Biochemist: The target is a universal stress protein from Halobacteria: MQRGLVVVDKTDAHRGLIREAAEHAVGADAELVLFTTMTREEFESNAETLETIGSVENVSYDSDTALDAAANDVREFAADLLPAGVDVDVVARATDDDERADAVLDLASERDCDHVFVLGRRRSPTGKALFGDIAQRIALNFDGYVTLATS

The starting design is a 93-residue minibinder: SDYEKEAEELIRNFDYDGIREAAAELMRWGKRQGDDPERIRIMIRLLEAKADDVAEAIAEEEDEEDLERLREQLGFLNRLILFFKYRAKLRAQ

The two are predicted to dock like this:
């Protein structure tokens, strides 16, 4: 592994995923990219709030400010899980759930990632544990190693 | 400090029906005080404490209309905290 991409949401399960990726990065002397997404609706709500705040402060915030703030928030979420010796970048994108796997694959290609870390488990309508649509799509289409966390 | 006491008073008086206007008043007041890193850290702490109070109120509330208002207030507070944390990062650079 030279560069791993970690798909992150702010949950306890994703803390375990980040810890696993960090252990791999230390062992391989590798870099990490933490990737988080928000829906278009979430992105618009954040941008609207920043626009309102900006008008009060006579400061112009662009739409990238909401993504930069979200990336910073994930970096803080992960701070106690990331060893000081691991080079980490954090990226946020606005994408809906049906596009999220493609966004992961695109970023992995853009950053030359050779490993993807993702949660693999979700419940089906019958309550059985299955791989999620995003995990399945990544595993089928990523040219490299995929780590699926199932817990 | 005088900053912390005044900020806490403004936040305590947040009306969940008028939270956008209360936040705008807080922001205008804060701009007049200055944006040093210590003051930004105090503001974040006070806003997080308010968000915790709202989250506790949500857990105890049974009225659907009051729950909707509290959830809207919490959502807005969380976005405000996100913004102040981002400003704290920019000031540290």
């Amino acid at each position: 592994m030279q560069r791993g991409l970690v798909v992150v949401d702010k949950t306890d399960a994703h803390r375990g995923l980040i810890r696993e990726a960090a252990e791999h990065a230390v062992g391989a002397d590798a870099e990490l990219v933490l990737f988080t997404t928000m829906t278009r609706e979430e992105f618009e709500s954040n941008a609207e709030t920043l626009e309102t705040i900006g008008s009060v402060e006579n400061v112009s915030y662009d739409s990238d400010t909401a993504l930069d703030a979200a990336a910073n928030d994930v970096r803080e979420f992960a701070a106690d899980l990331l060893p000081a010796g691991v080079d980490v970048d954090v990226v946020a994108r606005a994408t809906d759930d049906d596009e999220r796997a493609d966004a992961v694959l695109d970023l992995a290609s853009e950053r030359d990632c050779d490993h993807v870390f993702v949660l693999g488990r979700r419940r089906s309508p019958t309550g059985k544990a299955l791989f999620g649509d995003i995990a399945q799509r990544i595993a089928l289409n990523f040219d490299g190693y995929v780590t699926l966390a199932t817990s | 400090s005088d900053y912390e006491k005044e900020a806490e008073e403004l936040i305590r008086n947040f009306d969940y029906d008028g939270i956008r206007e209360a936040a705008a008043e807080l922001m205008r007041w804060g701009k007049r005080q200055g944006d040093d890193p210590e003051r930004i850290r105090i503001m974040i702490r006070l806003l997080e404490a308010k968000a915790d109070d709202v989250a506790e109120a949500i857990a105890e509330e049974e009225d659907e209309e009051d729950l909707e208002r509290l959830r809207e207030q919490l959502g807005f507070l969380n976005r405000l905290i996100l913004f102040f944390k981002y400003r704290a990062k920019l000031r540290a650079q």

How does it sit?

Structural biologist: Its second and fourth helices lie against a mostly helical patch of the target. From helix 2, M27 and R28 meet the target's I53, V56 and E57. Helix 4 reaches from target S45 across to D73, and its R87 forms a salt bridge with target E57. All structures and outcomes here come from computation, not measurement.

Biochemist: The first step is Y86N, in helix 4. The tyrosine rests on target T65, D68, A69 and N72. What happens?

Structural biologist: The variant is expected to be a much weaker binder, and it has no reliable pose. Asparagine probably cannot cover the surface that the ring does.

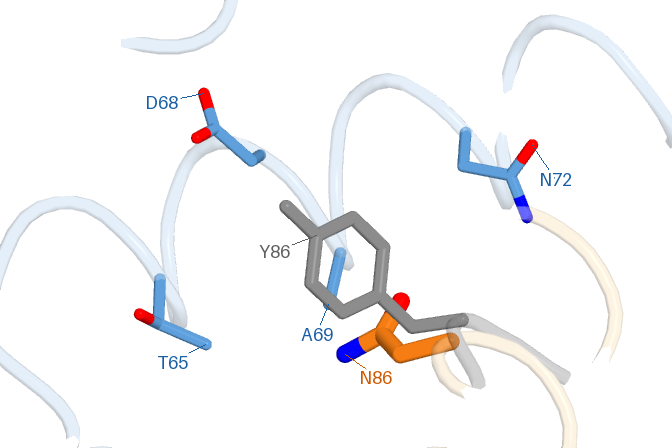
Y86N overlaid on the earlier pose, with the old side chain gray, the new one orange, and target T65, D68, A69 and N72 blue. In every panel, a dashed line is a polar contact in that particular model; only those that persist from model to model count as bonds in the text.

Biochemist: What about M27Q, where the methionine lies against target I53 and E57?

Structural biologist: The modelled interaction gets far weaker, leaving the placement uncertain. Glutamine has a similar length, but its polar amide is likely a poor partner for isoleucine.

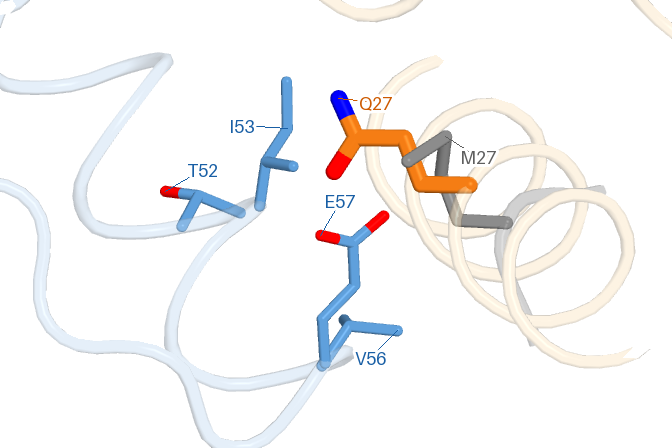
M27Q overlaid on the earlier pose, with target T52, I53, V56 and E57.

Biochemist: F83M replaces a helix 4 ring that contacts target L50, I53 and Y61.

Structural biologist: That is predicted to impair binding severely. No dependable pose emerges, but this hydrophobic patch may need a broad, rigid ring more than a flexible chain.

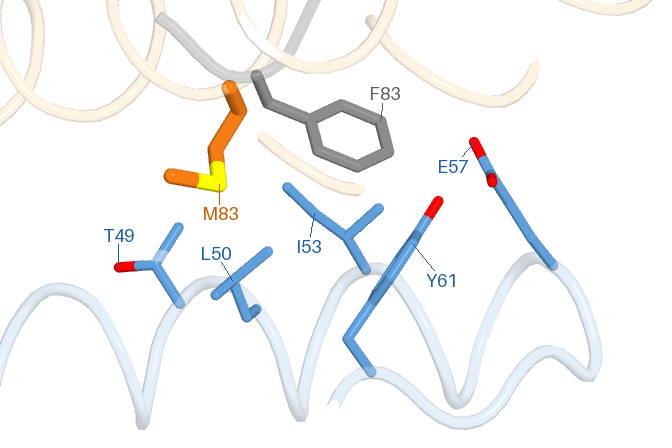
F83M beside target L50, I53 and Y61.

Biochemist: In helix 2, K31 only grazes target V56, E57 and N58. How does K31I fare?

Structural biologist: It is expected to hurt, and the binder's position becomes unclear. Such light contacts don't explain the loss.

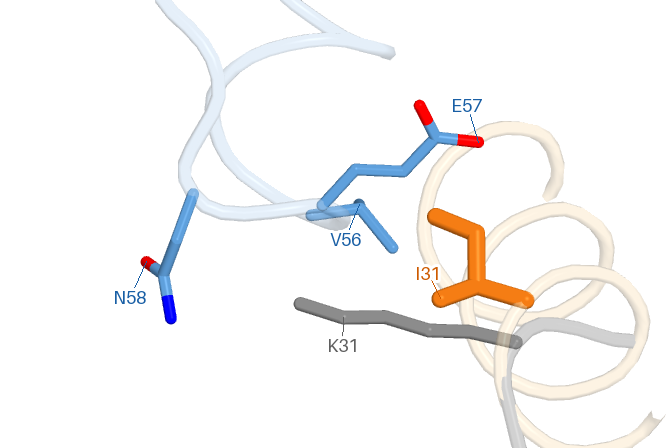
K31I superimposed on the earlier pose, near target V56, E57 and N58.

Biochemist: And K31V, at that same lightly touching lysine?

Structural biologist: A much weaker binder is expected, again without a trustworthy pose. Both replacements remove a positive charge near target E57 and put a beta-branched residue in a helix; either could matter.

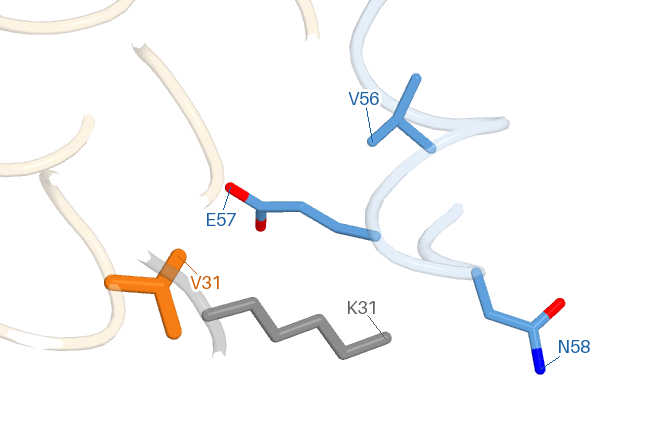
K31V with target V56, E57 and N58.

Biochemist: The starting design is still the incumbent, the best so far. The next step pairs A24T, where the helix 2 alanine brushes target V56, with E60A, in helix 3 and without steady target contact.

Structural biologist: Together they are predicted to improve binding, and both enter the incumbent. T24 settles against target V56, while A60 has no regular partner. The extra packing may be responsible, but neither replacement is tested alone.

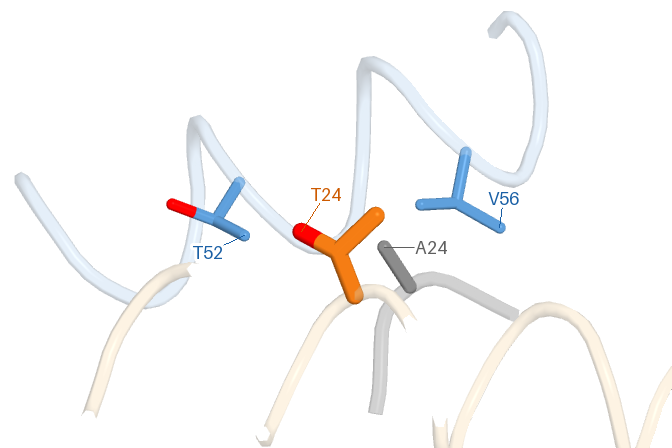
A24T beside target T52 and V56.

Biochemist: Now R79N, in helix 4. The arginine lies along target S45, N46 and T49, hydrogen-bonding to T49.

Structural biologist: The modelled interaction gets stronger, so N79 is kept. It hydrogen-bonds to all three residues and to the backbone of S45, while still packing against N46 and T49. A short amide that both donates and accepts hydrogen bonds seems to suit this polar patch.

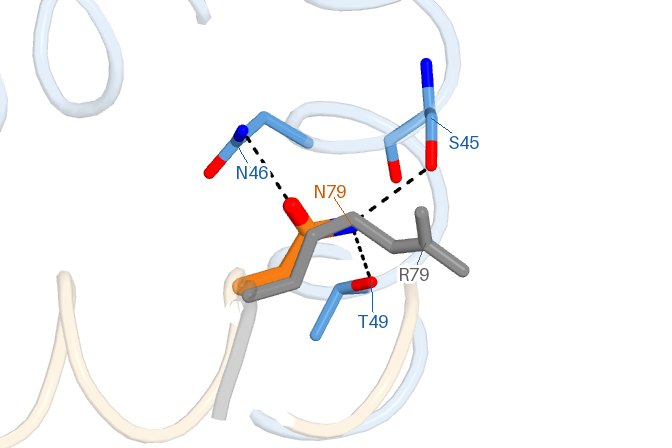
R79N with target S45, N46 and T49.

Biochemist: In this incumbent, R28 makes only glancing contact with target V56. What does R28W do?

Structural biologist: It is expected to hurt badly, with no convincing pose. The old contact says little about why; added bulk or lost charge near target E57 are possibilities.

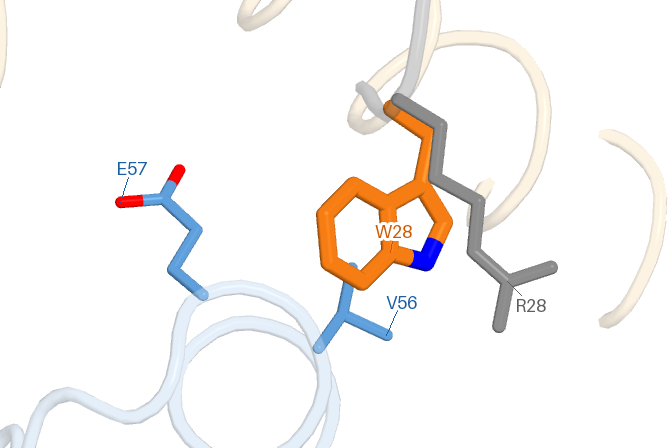
R28W near target V56 and E57.

Biochemist: L82Y changes a helix 4 leucine that sits on target A69 and D73.

Structural biologist: The predicted interaction weakens sharply, and the binder cannot be placed reliably. Tyrosine may be too large where the helices meet.

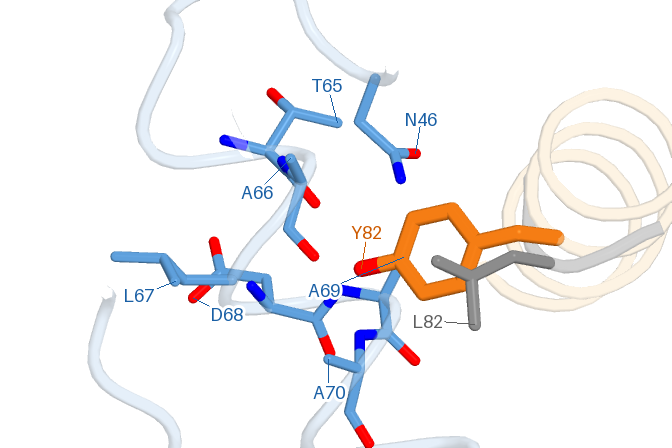
L82Y overlaid on the earlier pose, with target N46 and T65 through A70.

Biochemist: What of Y86V? The ring now covers target T65, D68 and A69.

Structural biologist: This is expected to be a far weaker binder, its pose unresolved. With both asparagine and valine falling short, the ring's reach probably matters more than polarity alone.

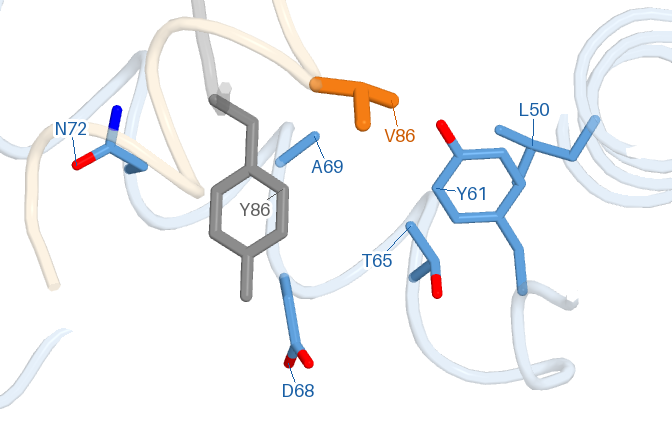
Y86V with target Y61, T65, D68, A69 and N72.

Biochemist: Next is L80T, in helix 4, where the leucine leans on target I53.

Structural biologist: It is predicted to impair binding greatly. The arrangement is uncertain, but a shorter, more polar side chain would plausibly leave I53 less well covered.

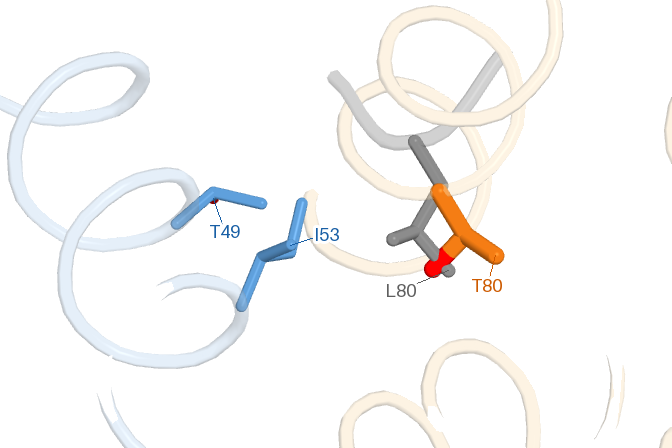
L80T superimposed on the earlier pose, beside target T49 and I53.

Biochemist: And Q33Y? That helix 2 glutamine has no lasting contact with the target.

Structural biologist: Predicted binding is about the same, and the incumbent stays. Tyrosine finds no steady partner either, which probably explains it.

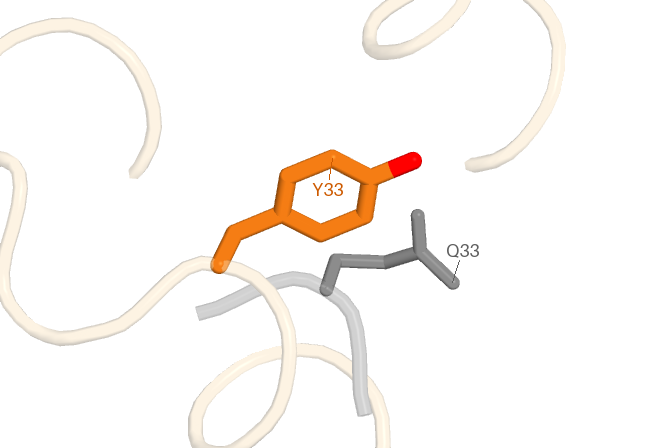
Q33Y, with no target residue close enough to draw.

Biochemist: This step combines L82F and F83R. The leucine touches target A69 and D73, and the phenylalanine touches L50, I53 and Y61.

Structural biologist: The pair is expected to hurt greatly, and gives no credible pose. A charge in the hydrophobic patch could be costly, as could a ring at binder position 82, but their effects can't be separated.

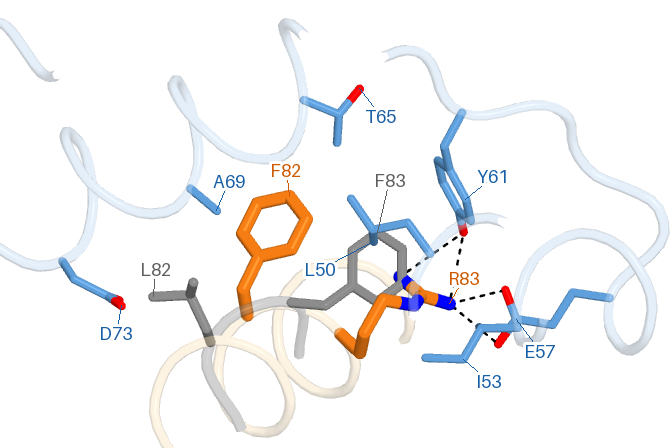
L82F and F83R with target L50, I53, Y61, A69 and D73.

Biochemist: What about A23T, at a helix 2 alanine with no consistent target contact?

Structural biologist: That is expected to be a much stronger binder, and it becomes the incumbent. T23 packs against target T52 and I53, although the binder's F76 loses its contact with target T49. The larger side chain apparently bridges a gap that alanine leaves open.

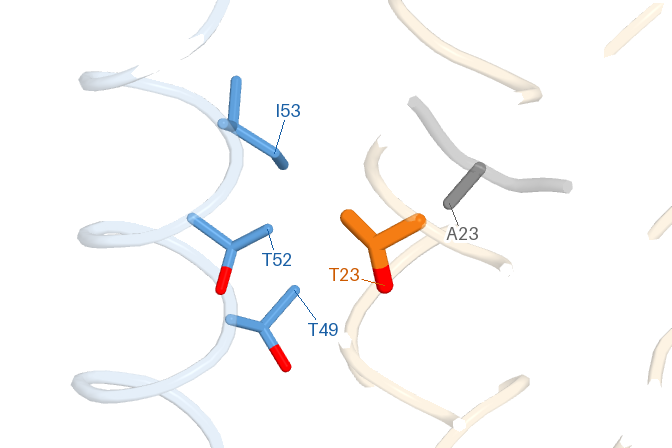
A23T beside target T49, T52 and I53.

Biochemist: Y86N comes up again on this incumbent, with the tyrosine against target T65, D68 and A69.

Structural biologist: The modelled interaction gets weaker, so Y86 stays. This time there is a pose to read: N86 touches target A69 and hydrogen-bonds to N72, and the binder's R87 gains a hydrogen bond to target Y61. These bonds seemingly don't repay the lost ring, though the replacements kept since the first step may cushion the loss.

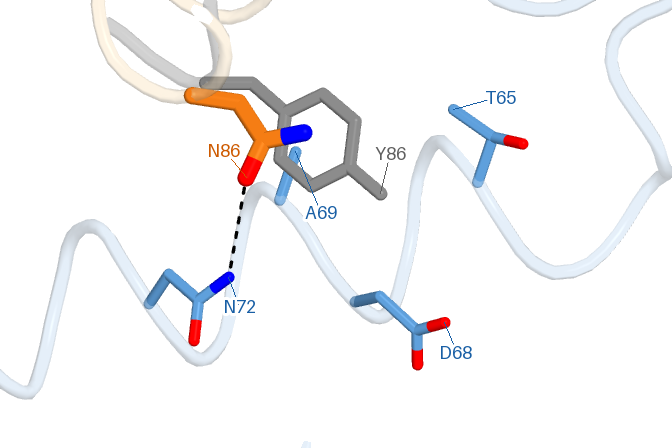
Y86N with target T65, D68, A69 and N72.

Biochemist: E62T alters a binder loop residue that has no stable contact with the target.

Structural biologist: It is expected to make little difference and isn't kept. Threonine doesn't engage the target either.

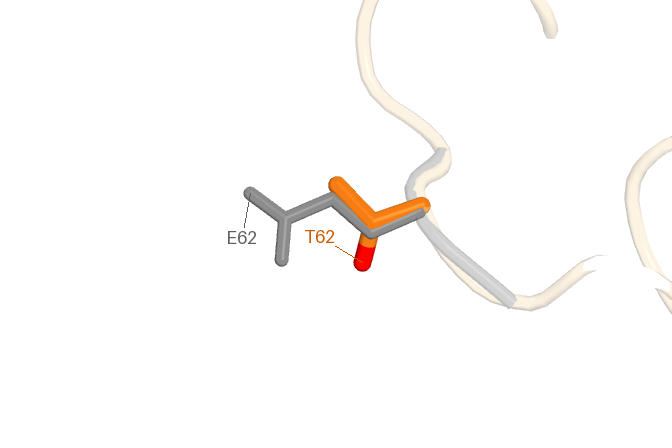
E62T, with no target residue within drawing range.

Biochemist: And E72A, in the binder's helix 4? That glutamate also lacks a steady target partner.

Structural biologist: The modelled interaction is essentially unchanged, as is the incumbent. Alanine makes no lasting contact, so the position probably lies outside the interface.

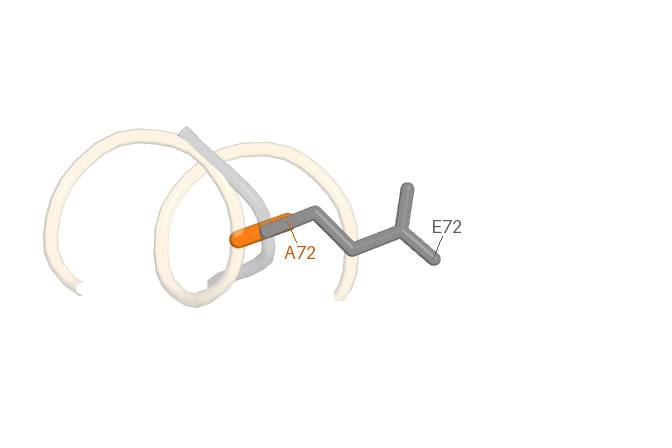
E72A, with no target residue near enough to show.

Biochemist: Which design comes out best overall?

Structural biologist: The one carrying A23T, A24T, E60A and R79N. It has a confidently modelled interface and is expected to be a far stronger binder than the start. Its sequence is: SDYEKEAEELIRNFDYDGIREATTELMRWGKRQGDDPERIRIMIRLLEAKADDVAEAIAAEEDEEDLERLREQLGFLNNLILFFKYRAKLRAQ

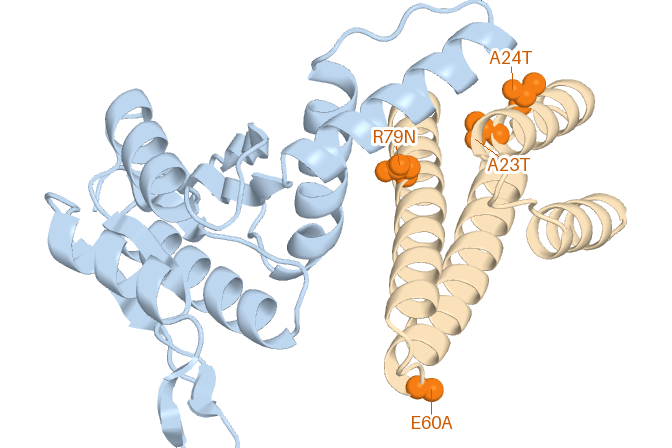
The whole final complex, with the target pale blue, the binder pale orange and the side chains that differ from the start as orange spheres.

Biochemist: So what does this target want from a binder?

Structural biologist: The predictions favor a hydrophobic centre with well-fitted polar edges. On helix 4, that means an aromatic F83 against target L50, I53 and Y61, leucines at 80 and 82, and the Y86 ring across target T65, D68 and A69. At the edges, the short amide of N79 hydrogen-bonds to target S45, N46 and T49, while K85 and R87 form salt bridges with target D73 and E57 respectively, though K85 also sits near the like charge of target K10.

On helix 2, they favor a nonpolar M27 against target I53 and V56, and threonine at 23 to reach T52 and I53. T24 adds contact with target V56, but its predicted benefit is seen only alongside E60A.

They argue against shrinking Y86, giving up the F83 ring, putting polar residues at 27 or 80, placing tyrosine at 82, or trading R28 or K31 for the hydrophobic residues tried. Single replacements that stay out of contact, at 33, 62 and 72, offer no predicted gain.